The target is an acyl-CoA thioesterase from an unclassified Mesonia.

Target sequence: MRRSKHVALTPLQSECKIRVRFKDCDPLQIVWHGNYLVYFEDGREAFNKKYGLDYSAIYEQEGFSLPIVQSFCEHQYSLKYGDTATVKVFLCENQAAKIHFKYEIYNQHEQLCCVGETIQVFVYKRNVDKQNELSLVIPEFYRSWQKKYQLC

Starting minibinder sequence: QSYYDRDESMYKILKELLNEESIDELQKAYFRGDKEEYDIMIDNLLLSLRLFGIKVESEDELREPVKEFVERLDKEYEEKKKANQ

The two are predicted to dock like this:
Amino acid sequence: MRRSKHVALTPLQSECKIRVRFKDCDPLQIVWHGNYLVYFEDGREAFNKKYGLDYSAIYEQEGFSLPIVQSFCEHQYSLKYGDTATVKVFLCENQAAKIHFKYEIYNQHEQLCCVGETIQVFVYKRNVDKQNELSLVIPEFYRSWQKKYQLC
Amino acid sequence: QSYYDRDESMYKILKELLNEESIDELQKAYFRGDKEEYDIMIDNLLLSLRLFGIKVESEDELREPVKEFVERLDKEYEEKKKANQ
């Protein structure tokens, strides 16, 4: 896996709590590794709600989707059925037309269970009949959002 | 894979993939010699091409095709401008 360049964090962060369900686990009642990416998504949704970065509204109003192009996940301690996990999400600083998140997942005993990262890019679709277009420039809606939170 | 298919395929891919604003800013960064901005755009392009099933192993593999892309578009623009005078 390609290691990301060391990047500073912005002040923007969020957390949410999730309960590990039986369906999340393998027969040993340990969370199946793929579900950590789902937990990242839950945390990212909480972040986006907190700071007003609703992907459905962005697509409907601005025509942009924000696909993930890279994910990283490192497992450090198992989550088990019945655990309450805290998913922390941190927005990283960057100057490029991408969104870089870091993640930390803790169990109810504050043990670090997982760390991760995702990178999203901006893809524009003016209407359903046109090919998706990549933006290498920060879109104006996102630049405005950055200014609102004093990130540029 | 044939030599000419590779070059023409990347030109077509970039022309269809990038929006006009991105093409404009990429050309500006290239022709002004703004290495920092240009490198940021190349890195972003590398990451994104995989979404579209395009295998490029490194930024270095992208630099020549992108250079040819921006120079070709510039040449085509200048030819159209002369034809309209």
């Amino acid at each position: 896996m390609r290691r990301s360049k060391h990047v500073a964090l912005t002040p923007l962060q969020s957390e949410c709590k999730i309960r590990v369900r039986f369906k999340d686990c393998d027969p040993l009642q340990i969370v199946w590794h793929g579900n950590y990416l789902v937990y990242f998504e839950d945390g990212r949704e909480a972040f986006n709600k907190k700071y007003g970065l609703d992907y459905s509204a962005i697509y409907e109003q601005e025509g942009f989707s924000l696909p993930i192009v890279q994910s990283f996940c490192e497992h450090q301690y198992s989550l088990k059925y019945g655990d309450t996990a805290t998913v922390k999400v941190f927005l990283c600083e960057n100057q490029a037309a991408k969104i870089h998140f870091k993640y930390e997942i803790y169990n109810q005993h504050e043990q670090l269970c997982c760390v991760g990262e995702t990178i999203q890019v901006f893809v524009y679709k003016r209407n359903v009949d046109k090919q998706n277009e990549l933006s290498l420039v920060i879109p104006e809606f996102y630049r405005s959002w950055q200014k609102k939170y004093q990130l540029c | 894979q044939s030599y000419y298919d590779r070059d023409e395929s990347m030109y077509k891919i970039l022309k269809e993939l990038l929006n006009e604003e991105s093409i404009d800013e990429l050309q500006k960064a290239y022709f002004r010699g703004d290495k920092e901005e240009y490198d940021i755009m190349i890195d972003n392009l590398l990451l994104s091409l995989r979404l579209f099933g395009i295998k490029v192993e490194s930024e270095d593999e992208l630099r020549e095709p992108v250079k040819e892309f921006v120079e070709r578009l510039d040449k085509e623009y200048e030819e159209k401008k002369k034809a309209n005078q």

Nothing here was measured experimentally; all structures and binding effects are computational predictions.

For binding to the target, is the L18F/E36R mutant an upgrade or a downgrade?

Result: A large predicted downgrade. In the parent sequence, meaning the best design so far, loop residue Leu18 rests against target Leu134 and Leu136, while Glu36 in helix 3 has no lasting target contact. The mutant has no reliable modelled placement. Disturbing the leucine cluster is a plausible cause, but the two changes cannot be separated.

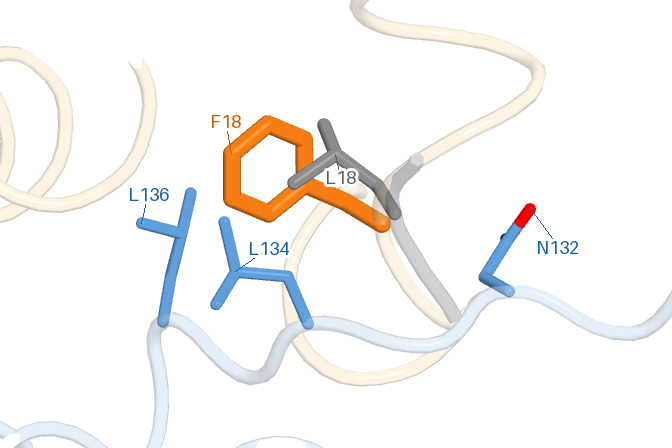
L18F is shown with the old side chain gray, the new one orange, and target Asn132, Leu134 and Leu136 blue. Throughout, dashed lines are the polar contacts of just the one model drawn; only those that persist from model to model count as bonds in the text.

What happens to binding if we go with S48V?

Result: Predicted binding gets much weaker. The binder's Ser48, in helix 3, lies against target Leu134, and with valine the bound arrangement becomes uncertain. Although valine is hydrophobic like this neighbour, its branched side chain may need too much room.

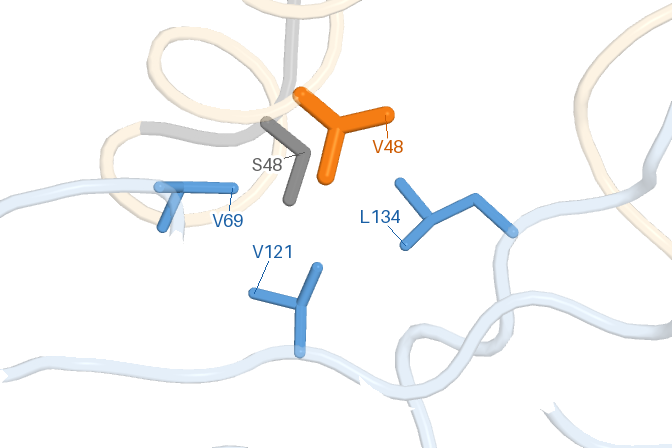
S48V is shown with target Val69, Val121 and Leu134.

Would L18Q be considered an affinity-maturing change?

Result: No, it sharply erodes predicted affinity. Glutamine puts a polar amide where the binder's loop meets target Leu134 and Leu136, and no dependable complex emerges. This single change suggests that the target leucines need a hydrophobic partner.

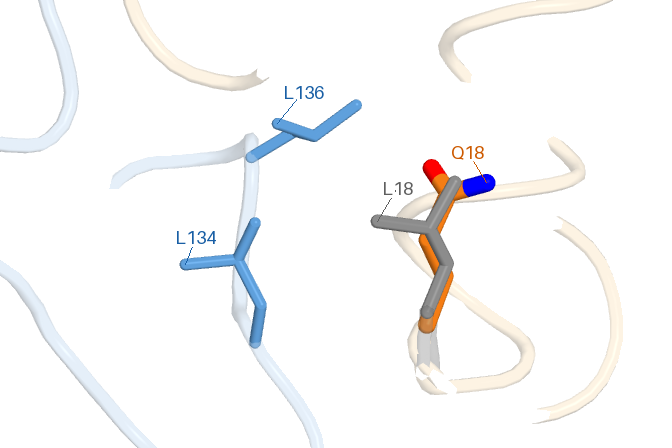
L18Q is shown with target Leu134 and Leu136.

True or false: N19F makes the design a weaker binder.

Result: True, it is predicted to become weaker. Binder loop residue Asn19 touches target Glu133 and forms a backbone-to-backbone hydrogen bond with target Leu134. Phenylalanine keeps both and also reaches target Tyr124, so the contacts do not explain the setback.

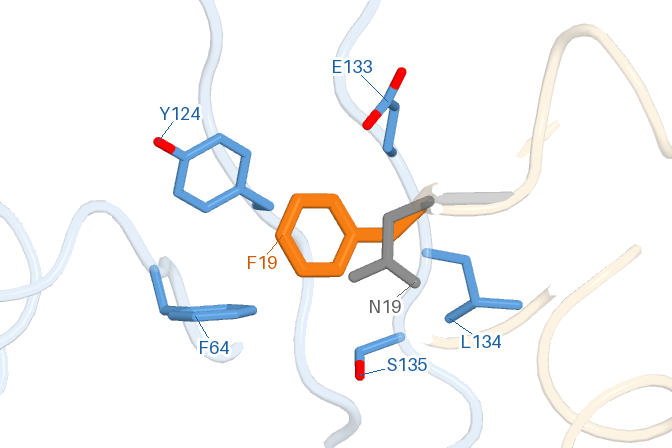
N19F is shown with target Phe64, Tyr124, Glu133, Leu134 and Ser135.

Is the S22L mutant an upgrade or a downgrade?

Result: A steep computed downgrade. Ser22, in binder helix 2, sits against target Leu136 and hydrogen-bonds to its backbone. A leucine side chain cannot make that bond and probably crowds the site; the mutant cannot be placed with confidence.

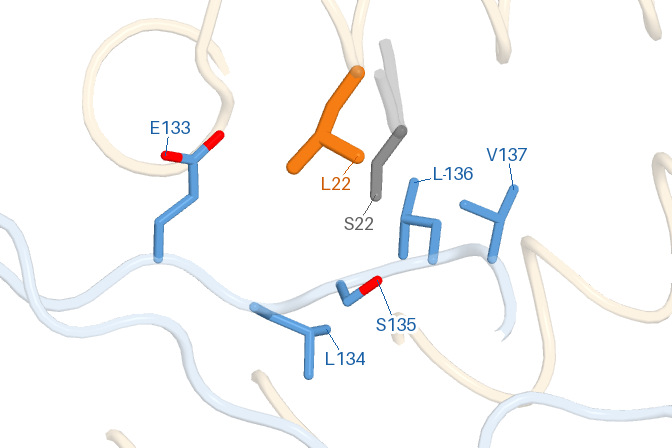
S22L is shown with target residues Glu133 through Val137.

What happens to binding with E21Y?

Result: Modelled binding gets weaker. Glu21, in binder helix 2, leans on target Val137, whereas the tyrosine mutant has no well-defined bound position. The ring may fit less easily than a flexible glutamate, though that is only an inference.

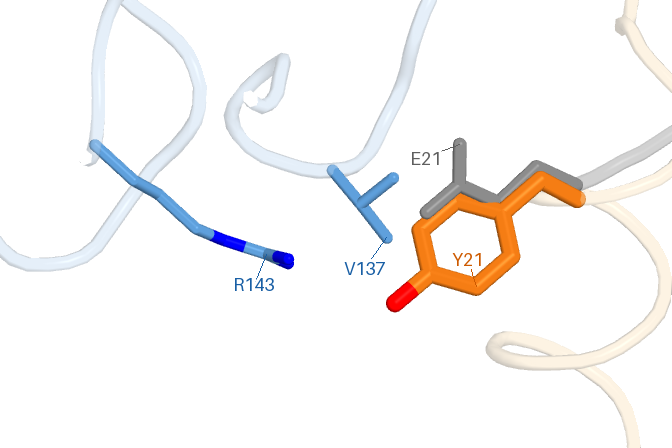
E21Y is shown with target Val137 and Arg143.

Would L17I count as affinity-maturing?

Result: Yes, it improves predicted affinity and enters the parent sequence. This residue in binder helix 1 keeps its backbone hydrogen bond to target Leu134 but stops packing against it, while binder Phe52 now contacts that leucine. Isoleucine's different shape may make room for the ring.

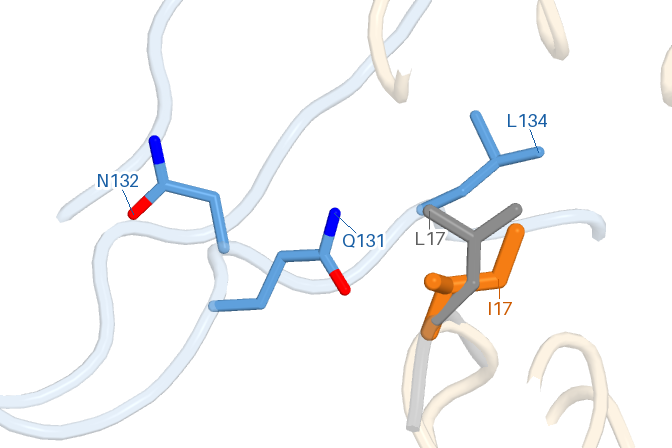
L17I is shown with target Gln131, Asn132 and Leu134.

True or false: adding N19T weakens binding.

Result: False, the mutant is predicted to bind more strongly, and it becomes the parent sequence. In the binder's loop, Thr19 preserves the contact with target Glu133 and the backbone bond to Leu134, and also touches Ser135. Elsewhere, binder Leu47 trades target Ile119 for Gln70, and binder Asp43 loses its salt bridge to target Lys98. A compact side chain seems to suit this target loop better than asparagine or phenylalanine.

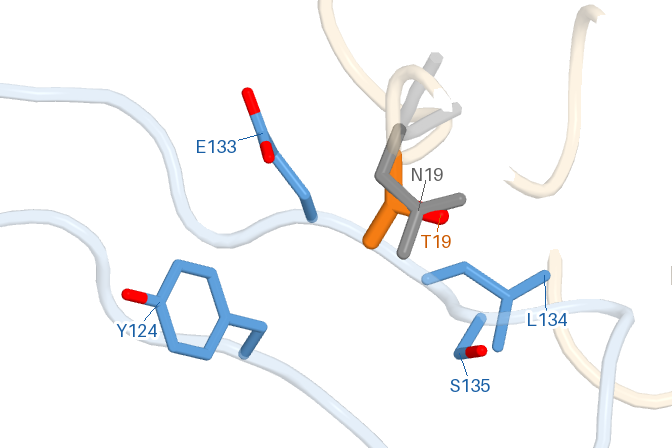
N19T is shown with target Tyr124, Glu133, Leu134 and Ser135.

For binding, is S48T an upgrade or a downgrade?

Result: A large downgrade in the prediction. Where the binder's serine touches only target Leu134, threonine also reaches Val69 and Val121. Threonine retains a hydroxyl yet fares poorly, as valine did, so the extra contacts may reflect crowding by a branched side chain.

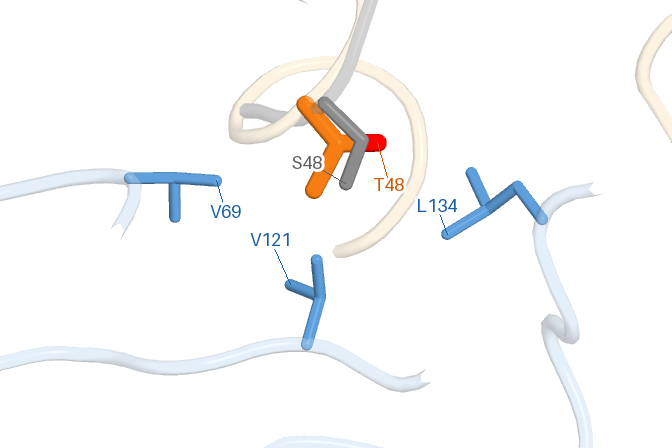
S48T is shown with target Val69, Val121 and Leu134.

What happens if we go with F52K?

Result: Binding is expected to get far weaker. Phe52, in binder helix 3, lies against target Asn132 and Leu134; with lysine, the model finds no trustworthy docking arrangement. A flexible, charged side chain is probably a poor substitute for a ring covering a leucine.

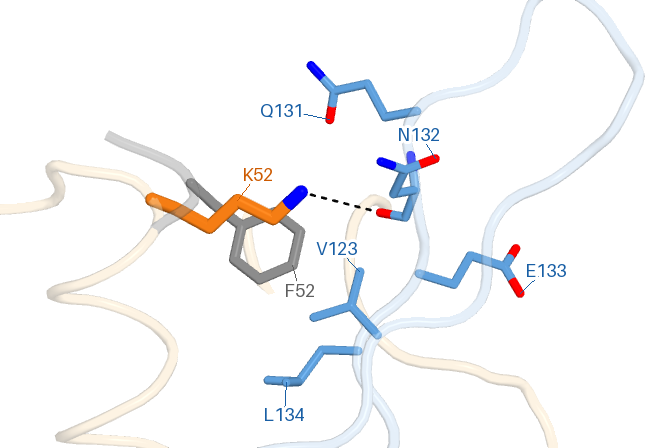
F52K is shown with target Val123 and Gln131 through Leu134.

Would N44V together with S48G be considered affinity-maturing?

Result: Yes, the pair raises computed affinity, and both changes join the parent sequence. In binder helix 3, Val44 gives up asparagine's hydrogen bond to the target Ala97 backbone, nestles against Ala96 and Ala97, and stays in contact with Leu136. Binder Gly48 only grazes target Leu134. Meanwhile, binder Ile40 reaches target Gln95, binder Leu45 meets target Leu136, and binder Asp43 regains its salt bridge to target Lys98.

Valine may suit this nonpolar patch while glycine lets the helix settle closer, consistent with the poor showing of larger residues at position 48. Neither change is tested alone, so neither can claim the credit.

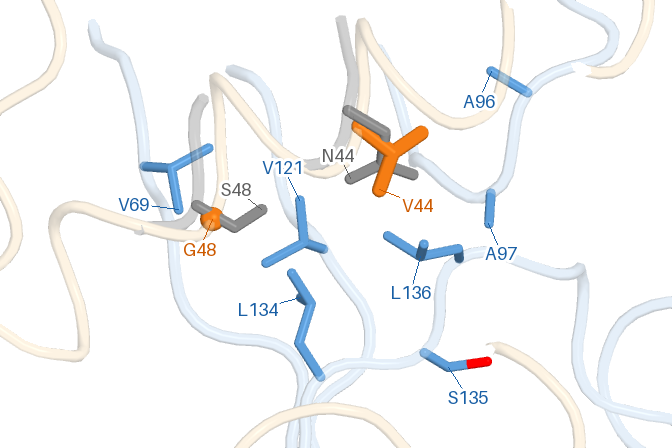
N44V and S48G are shown with target residues including Ala96, Ala97, Leu134 and Leu136.

True or false: E8D with I42V makes a weaker binder.

Result: False; predicted binding barely shifts, and the parent sequence stands. These positions, in binder helices 1 and 3, have no persistent target contact before or after, which probably explains why conservative changes matter little.

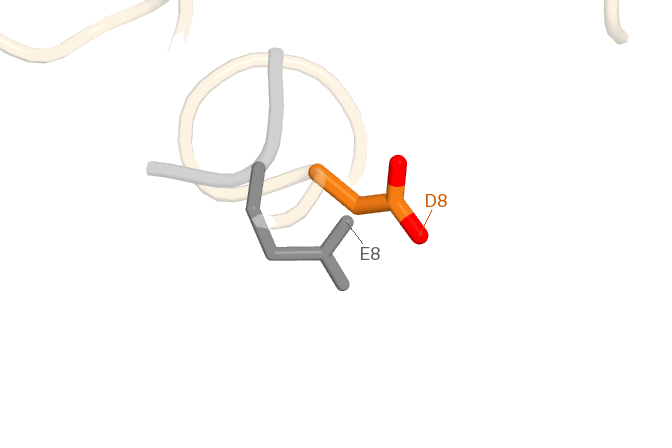
E8D is shown, with no target residue close enough to draw.

Is the L47D/L51V mutant an upgrade or a downgrade?

Result: Neither; it is a predicted sideways move and is not kept. In binder helix 3, Leu47 touches Val69 and Gln70 on a target strand. Aspartate retains the Val69 contact, hydrogen-bonds to Gln70 and forms a salt bridge with target Lys98, which binder Val44 now also touches. Binder Val51 keeps target Pro67 but exchanges Val69 for Val123. The new polar interactions may simply offset the loss of hydrophobic bulk.

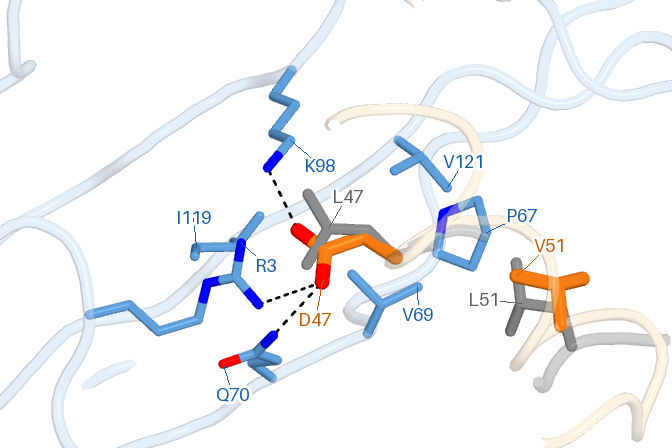
L47D and L51V are shown with target residues including Pro67, Val69, Gln70 and Lys98.

What happens to binding if we choose E25A?

Result: Very little; modelled binding is roughly unchanged, so the parent sequence keeps Glu25. This residue in binder helix 2 rests on target Val137, which alanine hardly reaches. That contact appears dispensable.

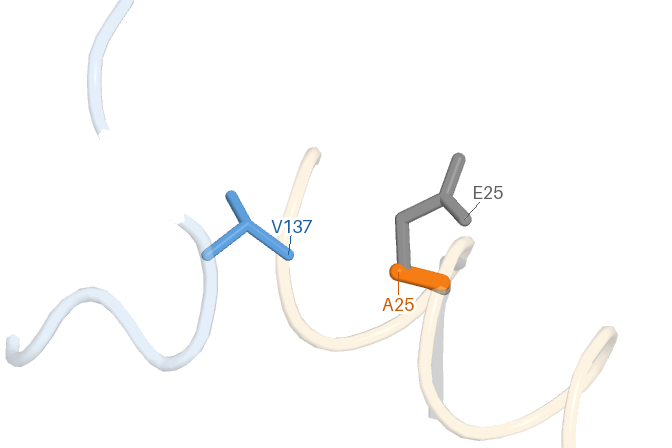
E25A is shown with target Val137.

Would E16M be an affinity-maturing change?

Result: No, predicted affinity stays flat, and the change is dropped. Glu16, in binder helix 1, only brushes target Gln131, Asn132 and Glu133. Methionine makes fuller contact with Gln131, but covering a polar loop residue probably offers little reward.

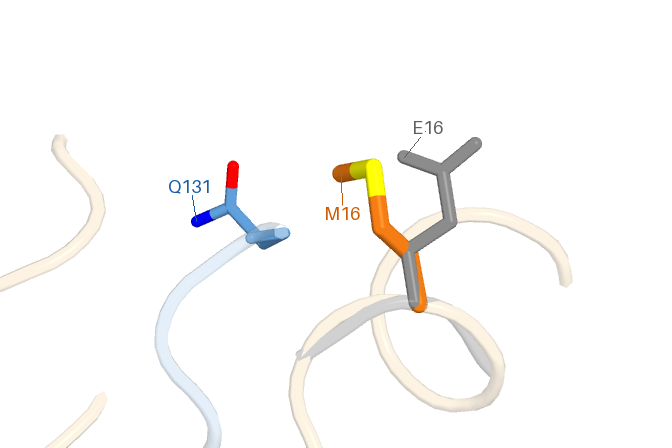
E16M is shown with target Gln131.

True or false: I40E weakens binding to the target.

Result: False; computed binding hardly moves, and the parent sequence retains Ile40. Either side chain in binder helix 3 contacts target Gln95 and Ala96, although the mutant loses the contact between binder Leu45 and target Leu136. Glutamate's hydrocarbon stem may supply enough packing here.

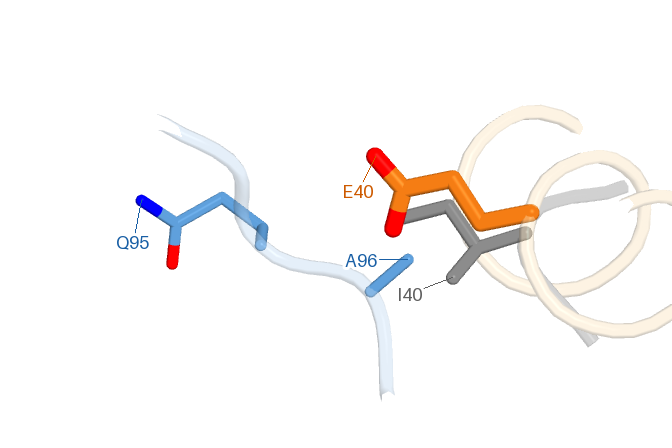
I40E is shown with target Gln95 and Ala96.

For binding, is L18D with L51I an upgrade or a downgrade?

Result: A predicted downgrade, so neither change is kept. In the binder's loop, Asp18 still touches target Leu136 but loses Leu134. In helix 3, Ile51 contacts target Pro67 and Val69 just as leucine does. Placing a charge beside the target leucines is the likelier cause, echoing L18Q, though this pair does not isolate it.

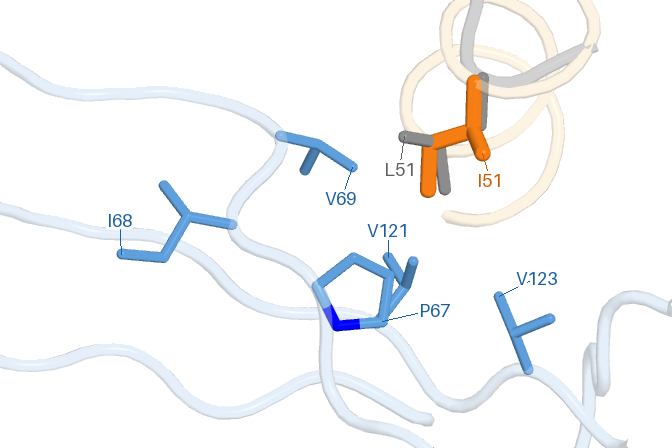
L51I is shown with target Pro67, Ile68, Val69, Val121 and Val123.

The best design overall carries L17I, N19T, N44V and S48G. It is predicted to bind far better than the starting design, with a confidently modelled interface.

Final sequence: QSYYDRDESMYKILKEILTEESIDELQKAYFRGDKEEYDIMIDVLLLGLRLFGIKVESEDELREPVKEFVERLDKEYEEKKKANQ

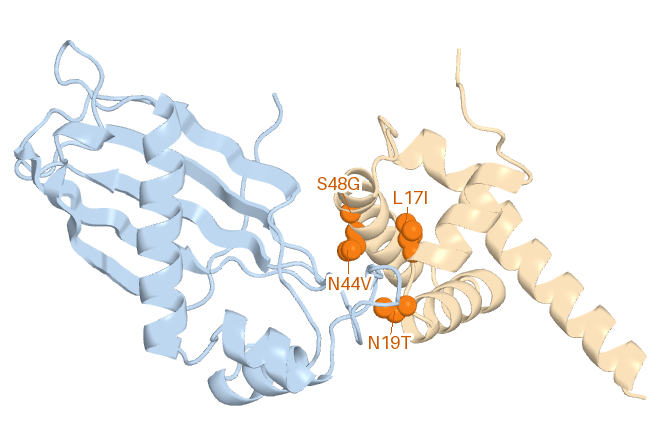
The final complex is shown with the target pale blue, the binder pale orange, and side chains that differ from the start as orange spheres.

The predictions favor a binder that surrounds target Leu134 and Leu136 with hydrophobic side chains, here Leu18, Leu26, Met41, Val44, Leu45 and Phe52. Hydrogen bonds secure the same target loop through the backbones of binder Ile17 and Thr19 and the small side chain of Ser22. Along binder helix 3, valine at 44 and glycine at 48 are favored as a pair, Leu47 and Leu51 cover the region around target Val69, and Asp43 pairs with target Lys98.

Binder positions 16, 25 and 40 tolerate the changes tried, as does the combination of aspartate at 47 and valine at 51. The predictions disfavor polar or charged replacements at 18 and 52, branched side chains at 22 and 48, and aromatic rings at 19 and 21. Above all, they favor side chains that fit the available space, since extra contacts alone do not reliably improve a design.